Researcher: The target is an RES domain-containing protein from Cytophagales.

Target sequence: MLLYRLGKAPYISDTSGQGGLYYGGRWHKIGSQILYTAEHLSLAKLEVLANSPVLPRNYFALTLEIPDGTPFRQIDAADLPANWQQVPYPAELAEIGRAWLDEGRHWVLRVPSAHAPSEWNYLFNPLHPDHTRLLRTVTLEPHPFDARLK

Starting minibinder: MMLDDEEFEEFVKDARRDVKRNPDSPFAKELLELIDKAEKIGRKNLSKKERKRFEKLRRAFYFFNF

Folding the sequences together gives this model.
Amino acid sequence: MLLYRLGKAPYISDTSGQGGLYYGGRWHKIGSQILYTAEHLSLAKLEVLANSPVLPRNYFALTLEIPDGTPFRQIDAADLPANWQQVPYPAELAEIGRAWLDEGRHWVLRVPSAHAPSEWNYLFNPLHPDHTRLLRTVTLEPHPFDARLK
Amino acid sequence: MMLDDEEFEEFVKDARRDVKRNPDSPFAKELLELIDKAEKIGRKNLSKKERKRFEKLRRAFYFFNF
């Protein structure tokens, strides 16, 4: 199955999740390696646009592939706090991600997108043995954002 | 300093925008302090240790995604 990230070169090609050592996110606490991907390129664009006050420039699309039927742990939106899509979002979301990473059983955590809750983001534990063994880079290409998107 | 002036200005805009997303990160705070100093005294006048630290924090900033 194909998965997508957007970001600046050369940093976007790094799949180690090392940014999480320095910055927290919706599904992780500072000090954890984690890699965020979206199930659709359009969803990855929504995630970037929601977090950028200006039109993104010099962005690349990284297309990744994992085997079909890869096991994952799933978080259902019905089991989340009612305010999980709000900004600021509840700290419980980052605790869910921390617990998944500390357990270390599943390589992949499948989470609902706050921007399109019927669609999925796929989070990776880069320390799981499958990460280097099964994660494949398919393409890395410049991805301009149309000026009408901001 | 590995960035040209345009790349530095773009990075500063990105980094200053991100304060709301990571208010509790000591690394985000340290990065902003180095940016403020670089703008005040000039990037070339940062110490060698400060320039190395700035580059490390800048790379970490761009490795981070939601």
């Amino acid at each position: 199955m194909l998965l997508y990230r957007l970001g600046k070169a050369p940093y976007i090609s790094d799949t180690s999740g090392q940014g999480g050592l320095y910055y927290g996110g919706r599904w992780h606490k500072i000090g954890s390696q984690i890699l965020y991907t979206a199930e659709h390129l359009s969803l990855a664009k929504l995630e970037v646009l929601a977090n950028s006050p200006v039109l993104p420039r010099n962005y690349f699309a990284l297309t990744l592939e994992i085997p079909d039927g890869t096991p994952f742990r799933q978080i259902d939106a019905a089991d989340l706090p009612a305010n999980w899509q709000q900004v600021p979002y509840p700290a419980e979301l980052a605790e869910i991600g921390r617990a998944w990473l500390d357990e270390g059983r599943h390589w992949v955590l499948r989470v609902p997108s706050a921007h399109a809750p019927s669609e999925w983001n796929y989070l990776f534990n880069p320390l799981h043995p499958d990460h280097t063994r099964l994660l494949r880079t398919v393409t890395l290409e410049p991805h301009p954002f149309d000026a009408r998107l901001k | 300093m590995m960035l040209d002036d345009e790349e530095f200005e773009e990075f500063v805009k990105d980094a200053r925008r991100d304060v709301k997303r990571n208010p509790d990160s000591p690394f985000a705070k340290e990065l902003l302090e180095l940016i403020d100093k670089a703008e005040k005294i000039g990037r070339k006048n940062l110490s060698k240790k400060e320039r190395k630290r700035f580059e490390k924090l800048r790379r970490a900033f761009y490795f981070f995604n939601f």

Modeller: All structures and effects on binding here are computed predictions, not measurements.

Researcher: Binder Phe27, in helix 2, rests against target Tyr22 and Ile30. In which direction does Phe27Glu push binding?

Modeller: Downward, in the prediction, with no reliable placement of the binder. A charge probably suits this hydrophobic patch poorly.

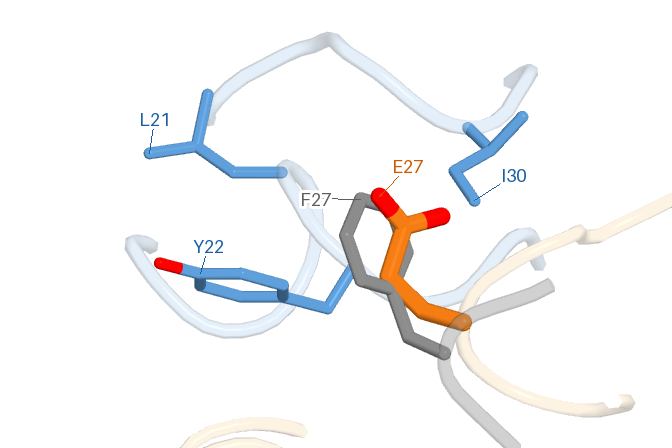
Phe27Glu, with the old side chain gray, the new one orange, and target Leu21, Tyr22 and Ile30 blue. Here and below, any dashes link polar atoms that lie close in one sampled model; only those that persist from model to model count as bonds in the text.

Researcher: Binder Arg17, in helix 1, touches target Ser52 and Pro53. How would Arg17Leu + Phe27Leu fare?

Modeller: Likely worse than the baseline, and its position is uncertain. Losing the ring may matter, but either change could be responsible.

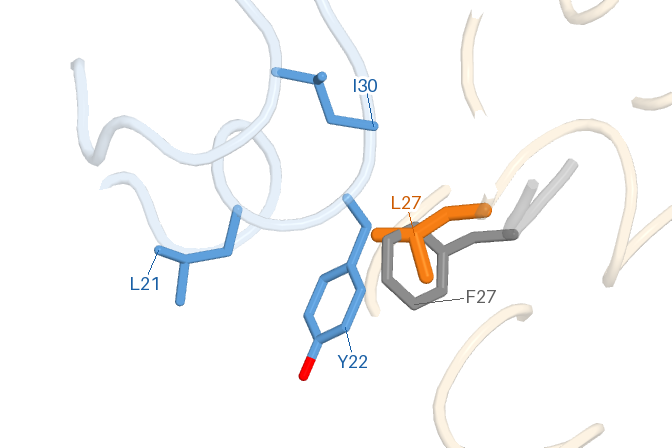
Phe27Leu beside target Leu21, Tyr22 and Ile30.

Researcher: Binder Glu6, in helix 1, forms a salt bridge with target Arg57. Is binding worse or better with Glu6Tyr?

Modeller: Neither, as modelled. Tyrosine lies against that arginine, perhaps making up for the lost charge pair.

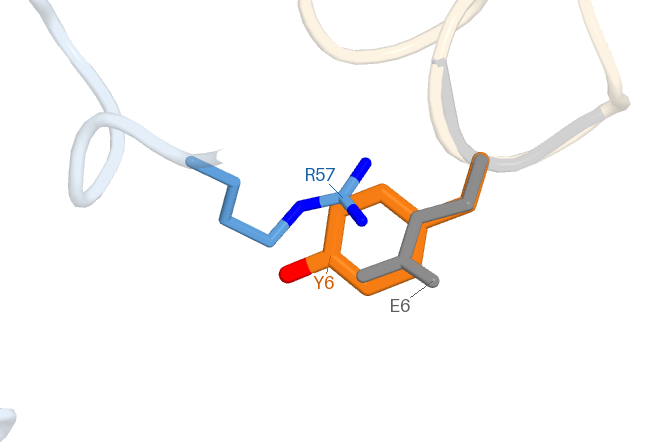
Glu6Tyr near target Arg57, with the old binder overlaid on the new pose.

Researcher: Binder Arg21, in helix 1, meets target Asn51, while Asn65 in the binder's tail grazes target Arg5, Leu6 and Tyr36. Which way does Arg21Ala + Asn65Lys move binding?

Modeller: It is predicted to stay put. Alanine has no steady partner, lysine reaches target Gly24 and Tyr36, and the binder shifts, so gains may offset losses.

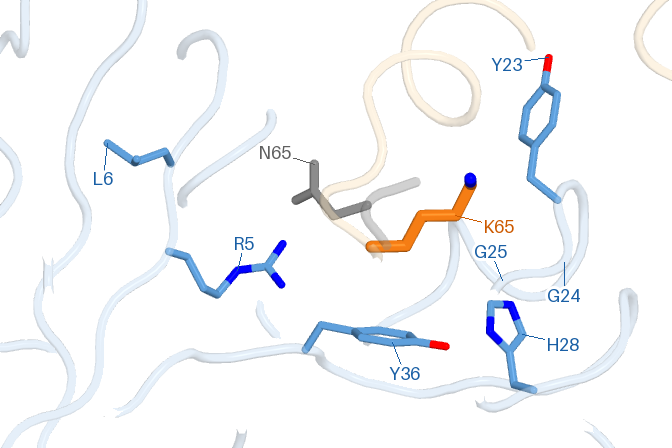
Asn65Lys with target residues including Arg5, Gly24 and Tyr36.

Researcher: Arg17Glu + Leu31Met alters the arginine beside target Ser52 and Pro53, and a helix 2 leucine skimming target Tyr23. How would this mutant fare?

Modeller: Likely on par with the baseline. Glutamate still touches target Pro53 and methionine stays peripheral, suggesting binder position 17 needs no positive charge.

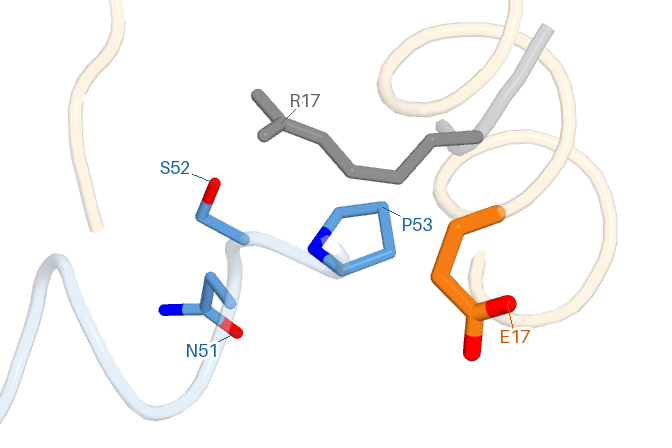
Arg17Glu beside target Asn51, Ser52 and Pro53.

Researcher: Binder Phe64, in helix 3, contacts target Gly19, Tyr23, Gly24, Gly25 and His28; the tail's Phe66 meets target Glu47. Is binding worse or better with Phe64Ile + Phe66His?

Modeller: About unchanged, by prediction. Isoleucine covers much the same patch and histidine finds target Tyr36, so neither phenylalanine seems essential.

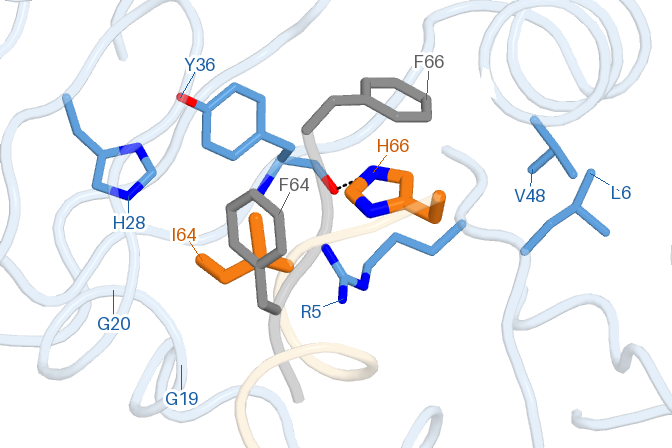
Phe64Ile + Phe66His with target residues including Gly19, Gly20, His28 and Tyr36.

Researcher: Binder Ser25, in a loop, hydrogen-bonds to the backbone of target Tyr22, while binder Asn65 makes only glancing contacts. Where does Ser25Phe + Asn65Met push binding?

Modeller: Steeply downward in the prediction, leaving no trustworthy pose. Phenylalanine cannot make serine's bond, though methionine may also contribute.

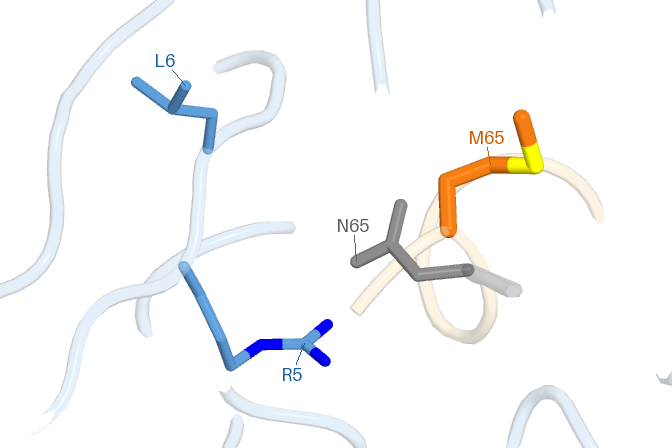
Asn65Met near target Arg5 and Leu6, with the mutant overlaid on the earlier pose.

Researcher: Were the binder to carry Phe66Ser, replacing the ring against target Glu47, how would it fare?

Modeller: Likely level with the baseline. Serine hydrogen-bonds to target Arg5, which may compensate for the lost packing.

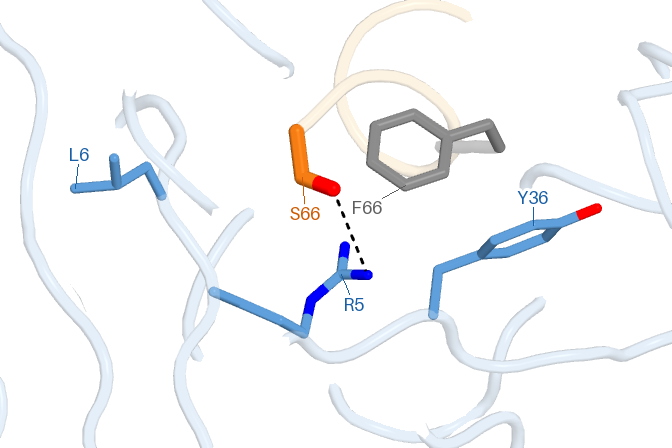
Phe66Ser near target Arg5, Leu6 and Tyr36, with the old binder overlaid on the new pose.

Researcher: Ser25Pro changes only the serine bonded to target Tyr22. Is binding worse or better?

Modeller: Predicted to be far worse, with no dependable pose. Both replacements here remove the hydroxyl, suggesting its bond matters; proline may also distort the loop.

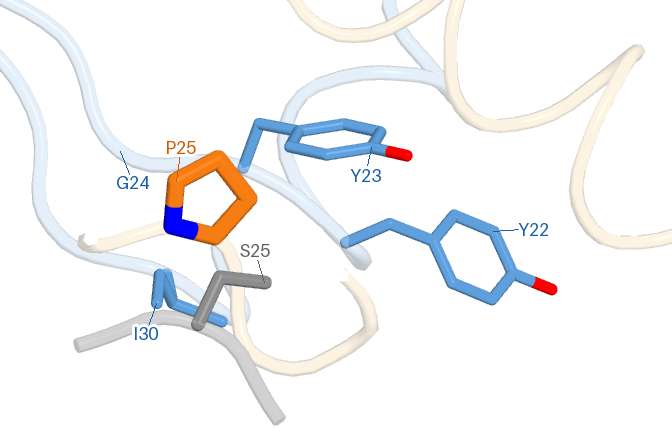
Ser25Pro near target Tyr22, Tyr23, Gly24 and Ile30, with the mutant overlaid on the earlier pose.

Researcher: Phe27Tyr + Phe64Ala alters one ring on target Tyr22 and Ile30, and another spanning target Gly19 to His28. Which way does binding go?

Modeller: Upward, as computed, making this the baseline. Tyrosine keeps both partners, and alanine keeps target Gly19 and Tyr23. Binder Asn65 gains a backbone hydrogen bond to target Arg5, and binder Phe66 moves from target Glu47 to His28. Alanine may give the tail room, but neither change is tested alone.

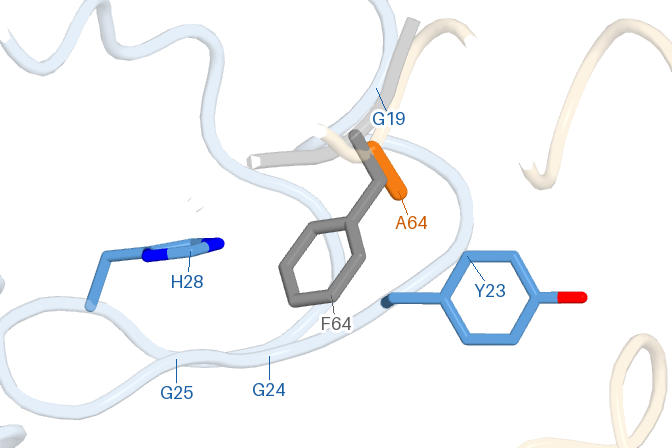
Phe64Ala beside target Gly19, Tyr23, Gly24, Gly25 and His28.

Researcher: How would the binder fare with Tyr27Ala, removing that ring from target Tyr22 and Ile30?

Modeller: Likely far worse than the baseline. Alanine touches target Tyr22 and Tyr23 but loses Ile30, and the tail's backbone bond to target Arg5 disappears. Covering this patch seems to take an aromatic ring.

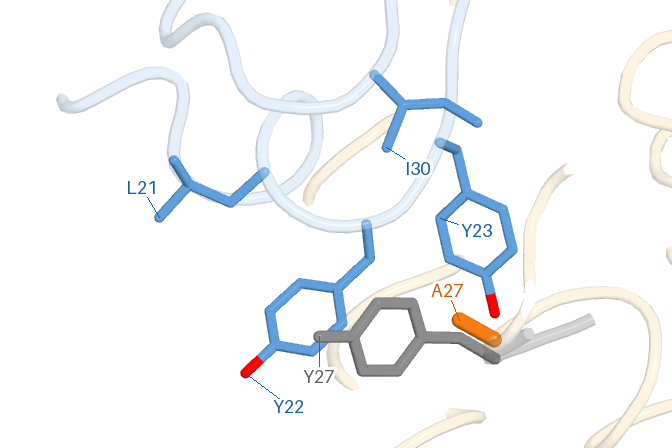
Tyr27Ala beside target Leu21, Tyr22, Tyr23 and Ile30.

Researcher: Binder Tyr62, in helix 3, lies against target Lys8 and Tyr11. Is binding worse or better with Tyr62Gln?

Modeller: Much worse, as modelled, despite some new contacts elsewhere. Glutamine scarcely reaches either partner, probably because it lacks the ring's broad surface.

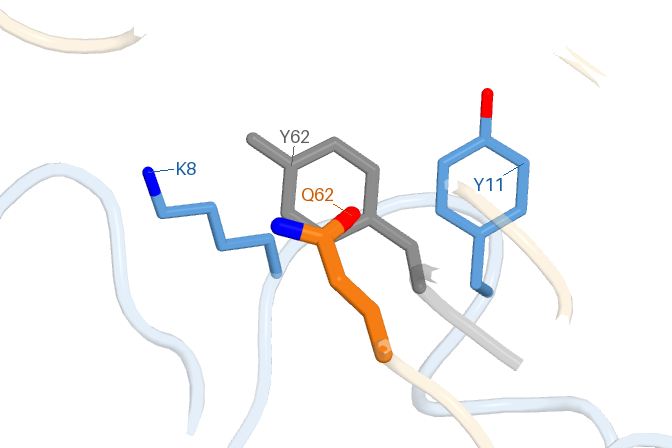
Tyr62Gln beside target Lys8 and Tyr11.

Researcher: Binder Phe61, in the same helix, now only brushes target Tyr23. In which direction does Phe61Met push binding?

Modeller: Downward, by prediction. Methionine settles against that tyrosine, and binder Phe66 trades target His28 for Thr37 and Glu47. These contacts do not explain the decline.

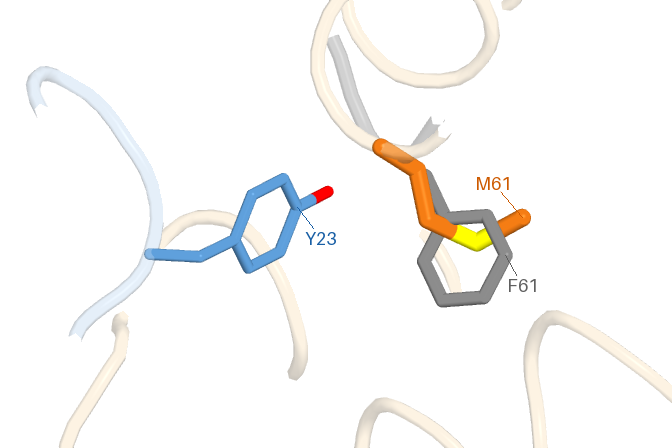
Phe61Met beside target Tyr23.

Researcher: Binder Arg17 now touches target Asn51 and Pro53, hydrogen-bonding to the former's backbone. How would Arg17Phe fare?

Modeller: Likely better, and it becomes the baseline. The ring keeps both partners without that bond, binder Asp18 reaches target Asn51, and the tail's contacts rearrange. An aromatic face may suit proline better than a flexible side chain does.

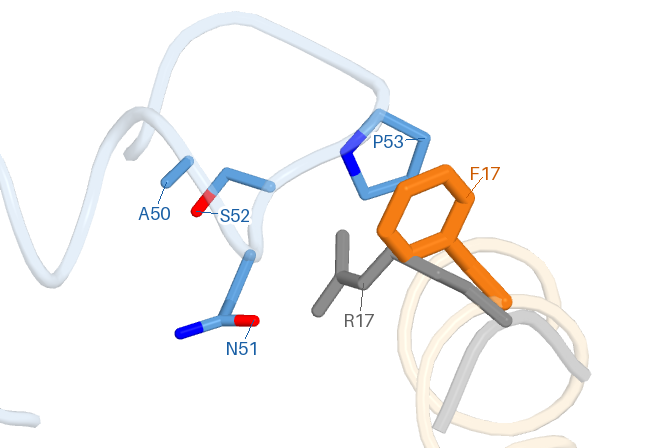
Arg17Phe beside target Ala50, Asn51, Ser52 and Pro53.

Researcher: Binder Glu6 leans on target Arg57 and pairs with its charge. Is binding worse or better with Glu6Asp?

Modeller: Neither, in the prediction. A backbone hydrogen bond to that arginine replaces the salt bridge, which again looks dispensable.

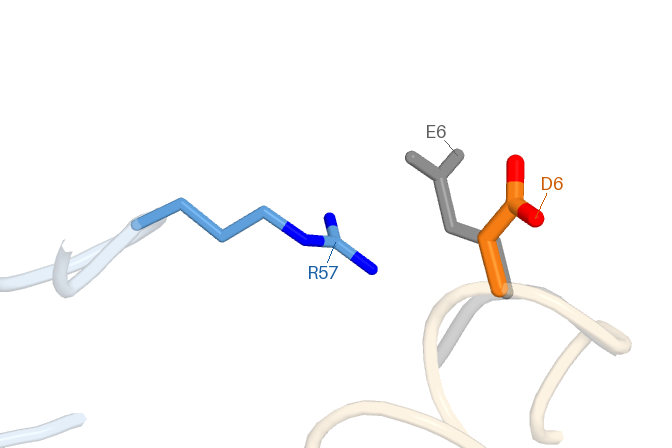
Glu6Asp beside target Arg57.

Researcher: Binder Pro26, at the start of helix 2, grazes target Ile30. Where does Pro26Ala send binding?

Modeller: Sharply downward, as computed. Alanine's contact is equally faint, but binder Asn22 loses its hold on target Tyr23 and Gly24. Proline may brace the neighbouring loop, though earlier mutants shed those contacts without penalty.

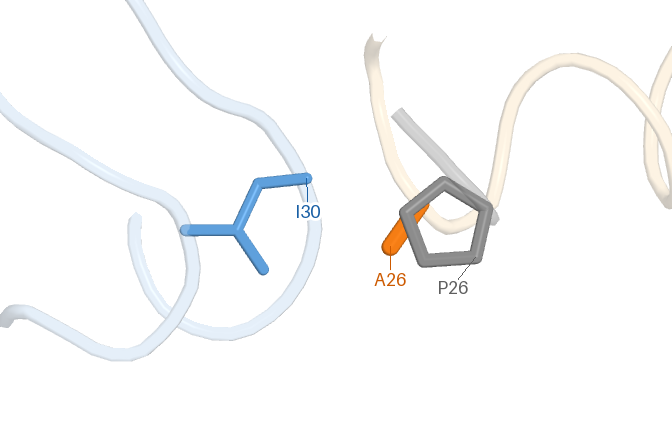
Pro26Ala near target Ile30, with the old binder overlaid on the new pose.

Researcher: In helix 3, binder Arg58 skims target Tyr11, and binder Phe63 covers target Tyr11, Asp14 and Gln18. How would Arg58Glu + Phe63Ala fare?

Modeller: Likely worse than the baseline. Glutamate stays marginal, while alanine gives up all three partners and bonds through its backbone to target Arg5. Lost packing or the charge reversal could be responsible.

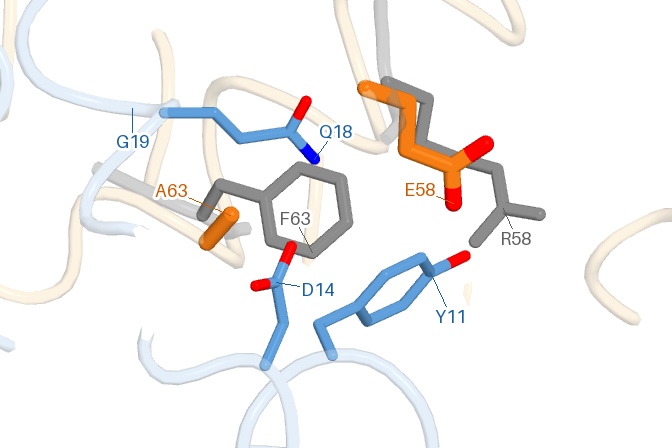
Arg58Glu + Phe63Ala beside target Tyr11, Asp14, Gln18 and Gly19.

Researcher: Is binding worse or better with Phe63Gln, replacing that same ring?

Modeller: Predicted to be better, so it joins the baseline. Glutamine stays against target Tyr11 and hydrogen-bonds to target Asp14; an amide probably suits that carboxylate better than a nonpolar ring. Binder Glu7 and Lys56 also gain hydrogen bonds to target Asn58 and Tyr22, respectively, while binder Glu10 loses its salt bridge to target Arg57.

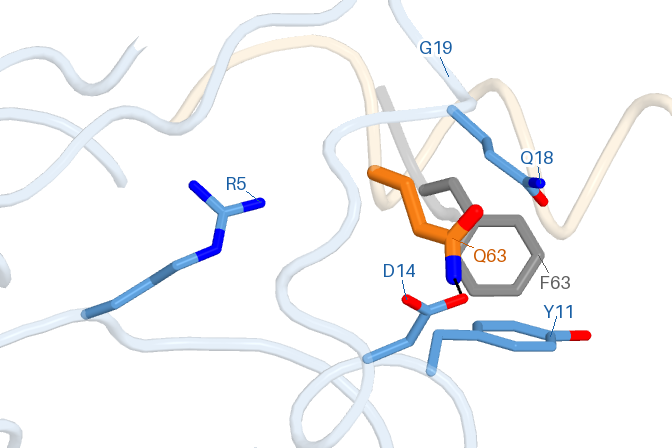
Phe63Gln with target residues including Tyr11, Asp14 and Gln18.

Researcher: Binder Phe66 now nestles among target Tyr36, Thr37, Ala38, Glu47 and Asn121. Which way does Phe66Tyr push binding?

Modeller: Downward, as modelled. Tyrosine hydrogen-bonds to the backbones of target Tyr4 and Tyr36, but binder helix 1 loses packing against target Val54 and Arg57. Accommodating the hydroxyl may cost contact elsewhere.

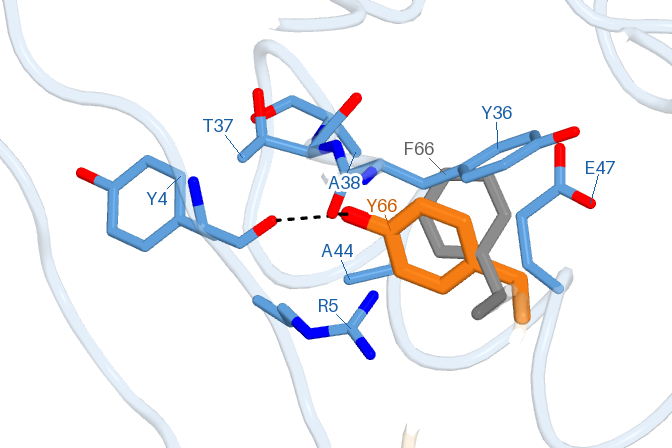
Phe66Tyr with target residues including Tyr4, Arg5, Tyr36 and Glu47.

Researcher: Which design is best overall?

Modeller: The one carrying Arg17Phe + Phe27Tyr + Phe63Gln + Phe64Ala. It is predicted to bind far better than the start, with a confidently modelled interface.

Its sequence: MMLDDEEFEEFVKDARFDVKRNPDSPYAKELLELIDKAEKIGRKNLSKKERKRFEKLRRAFYQANF

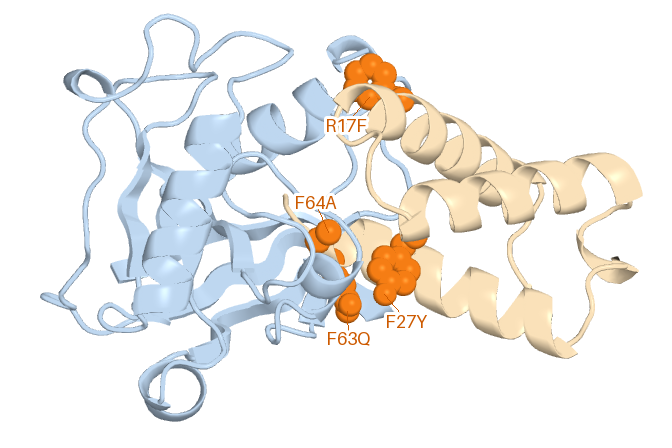
The final complex, with the target pale blue, the binder pale orange and the changed side chains as orange spheres.

Researcher: What does this target want from a binder?

Modeller: The predictions favor aromatic rings at three binder positions: 17 against target Asn51 and Pro53, 27 across target Tyr22 and Ile30, and 62 against target Lys8 and Tyr11. They also favor glutamine at 63 to bond with target Asp14, and alanine at 64, at least alongside tyrosine at 27.

They favor keeping binder Ser25 for its hydrogen bond, and binder Pro26 and Phe61 despite their modest contacts. Binder position 6 is tolerant. So is 66 in the starting design, although phenylalanine beats tyrosine once the tail rests against target Tyr36. Above all, they discourage altering the binder's Ser25–Pro26 turn or removing the rings at 27 and 62.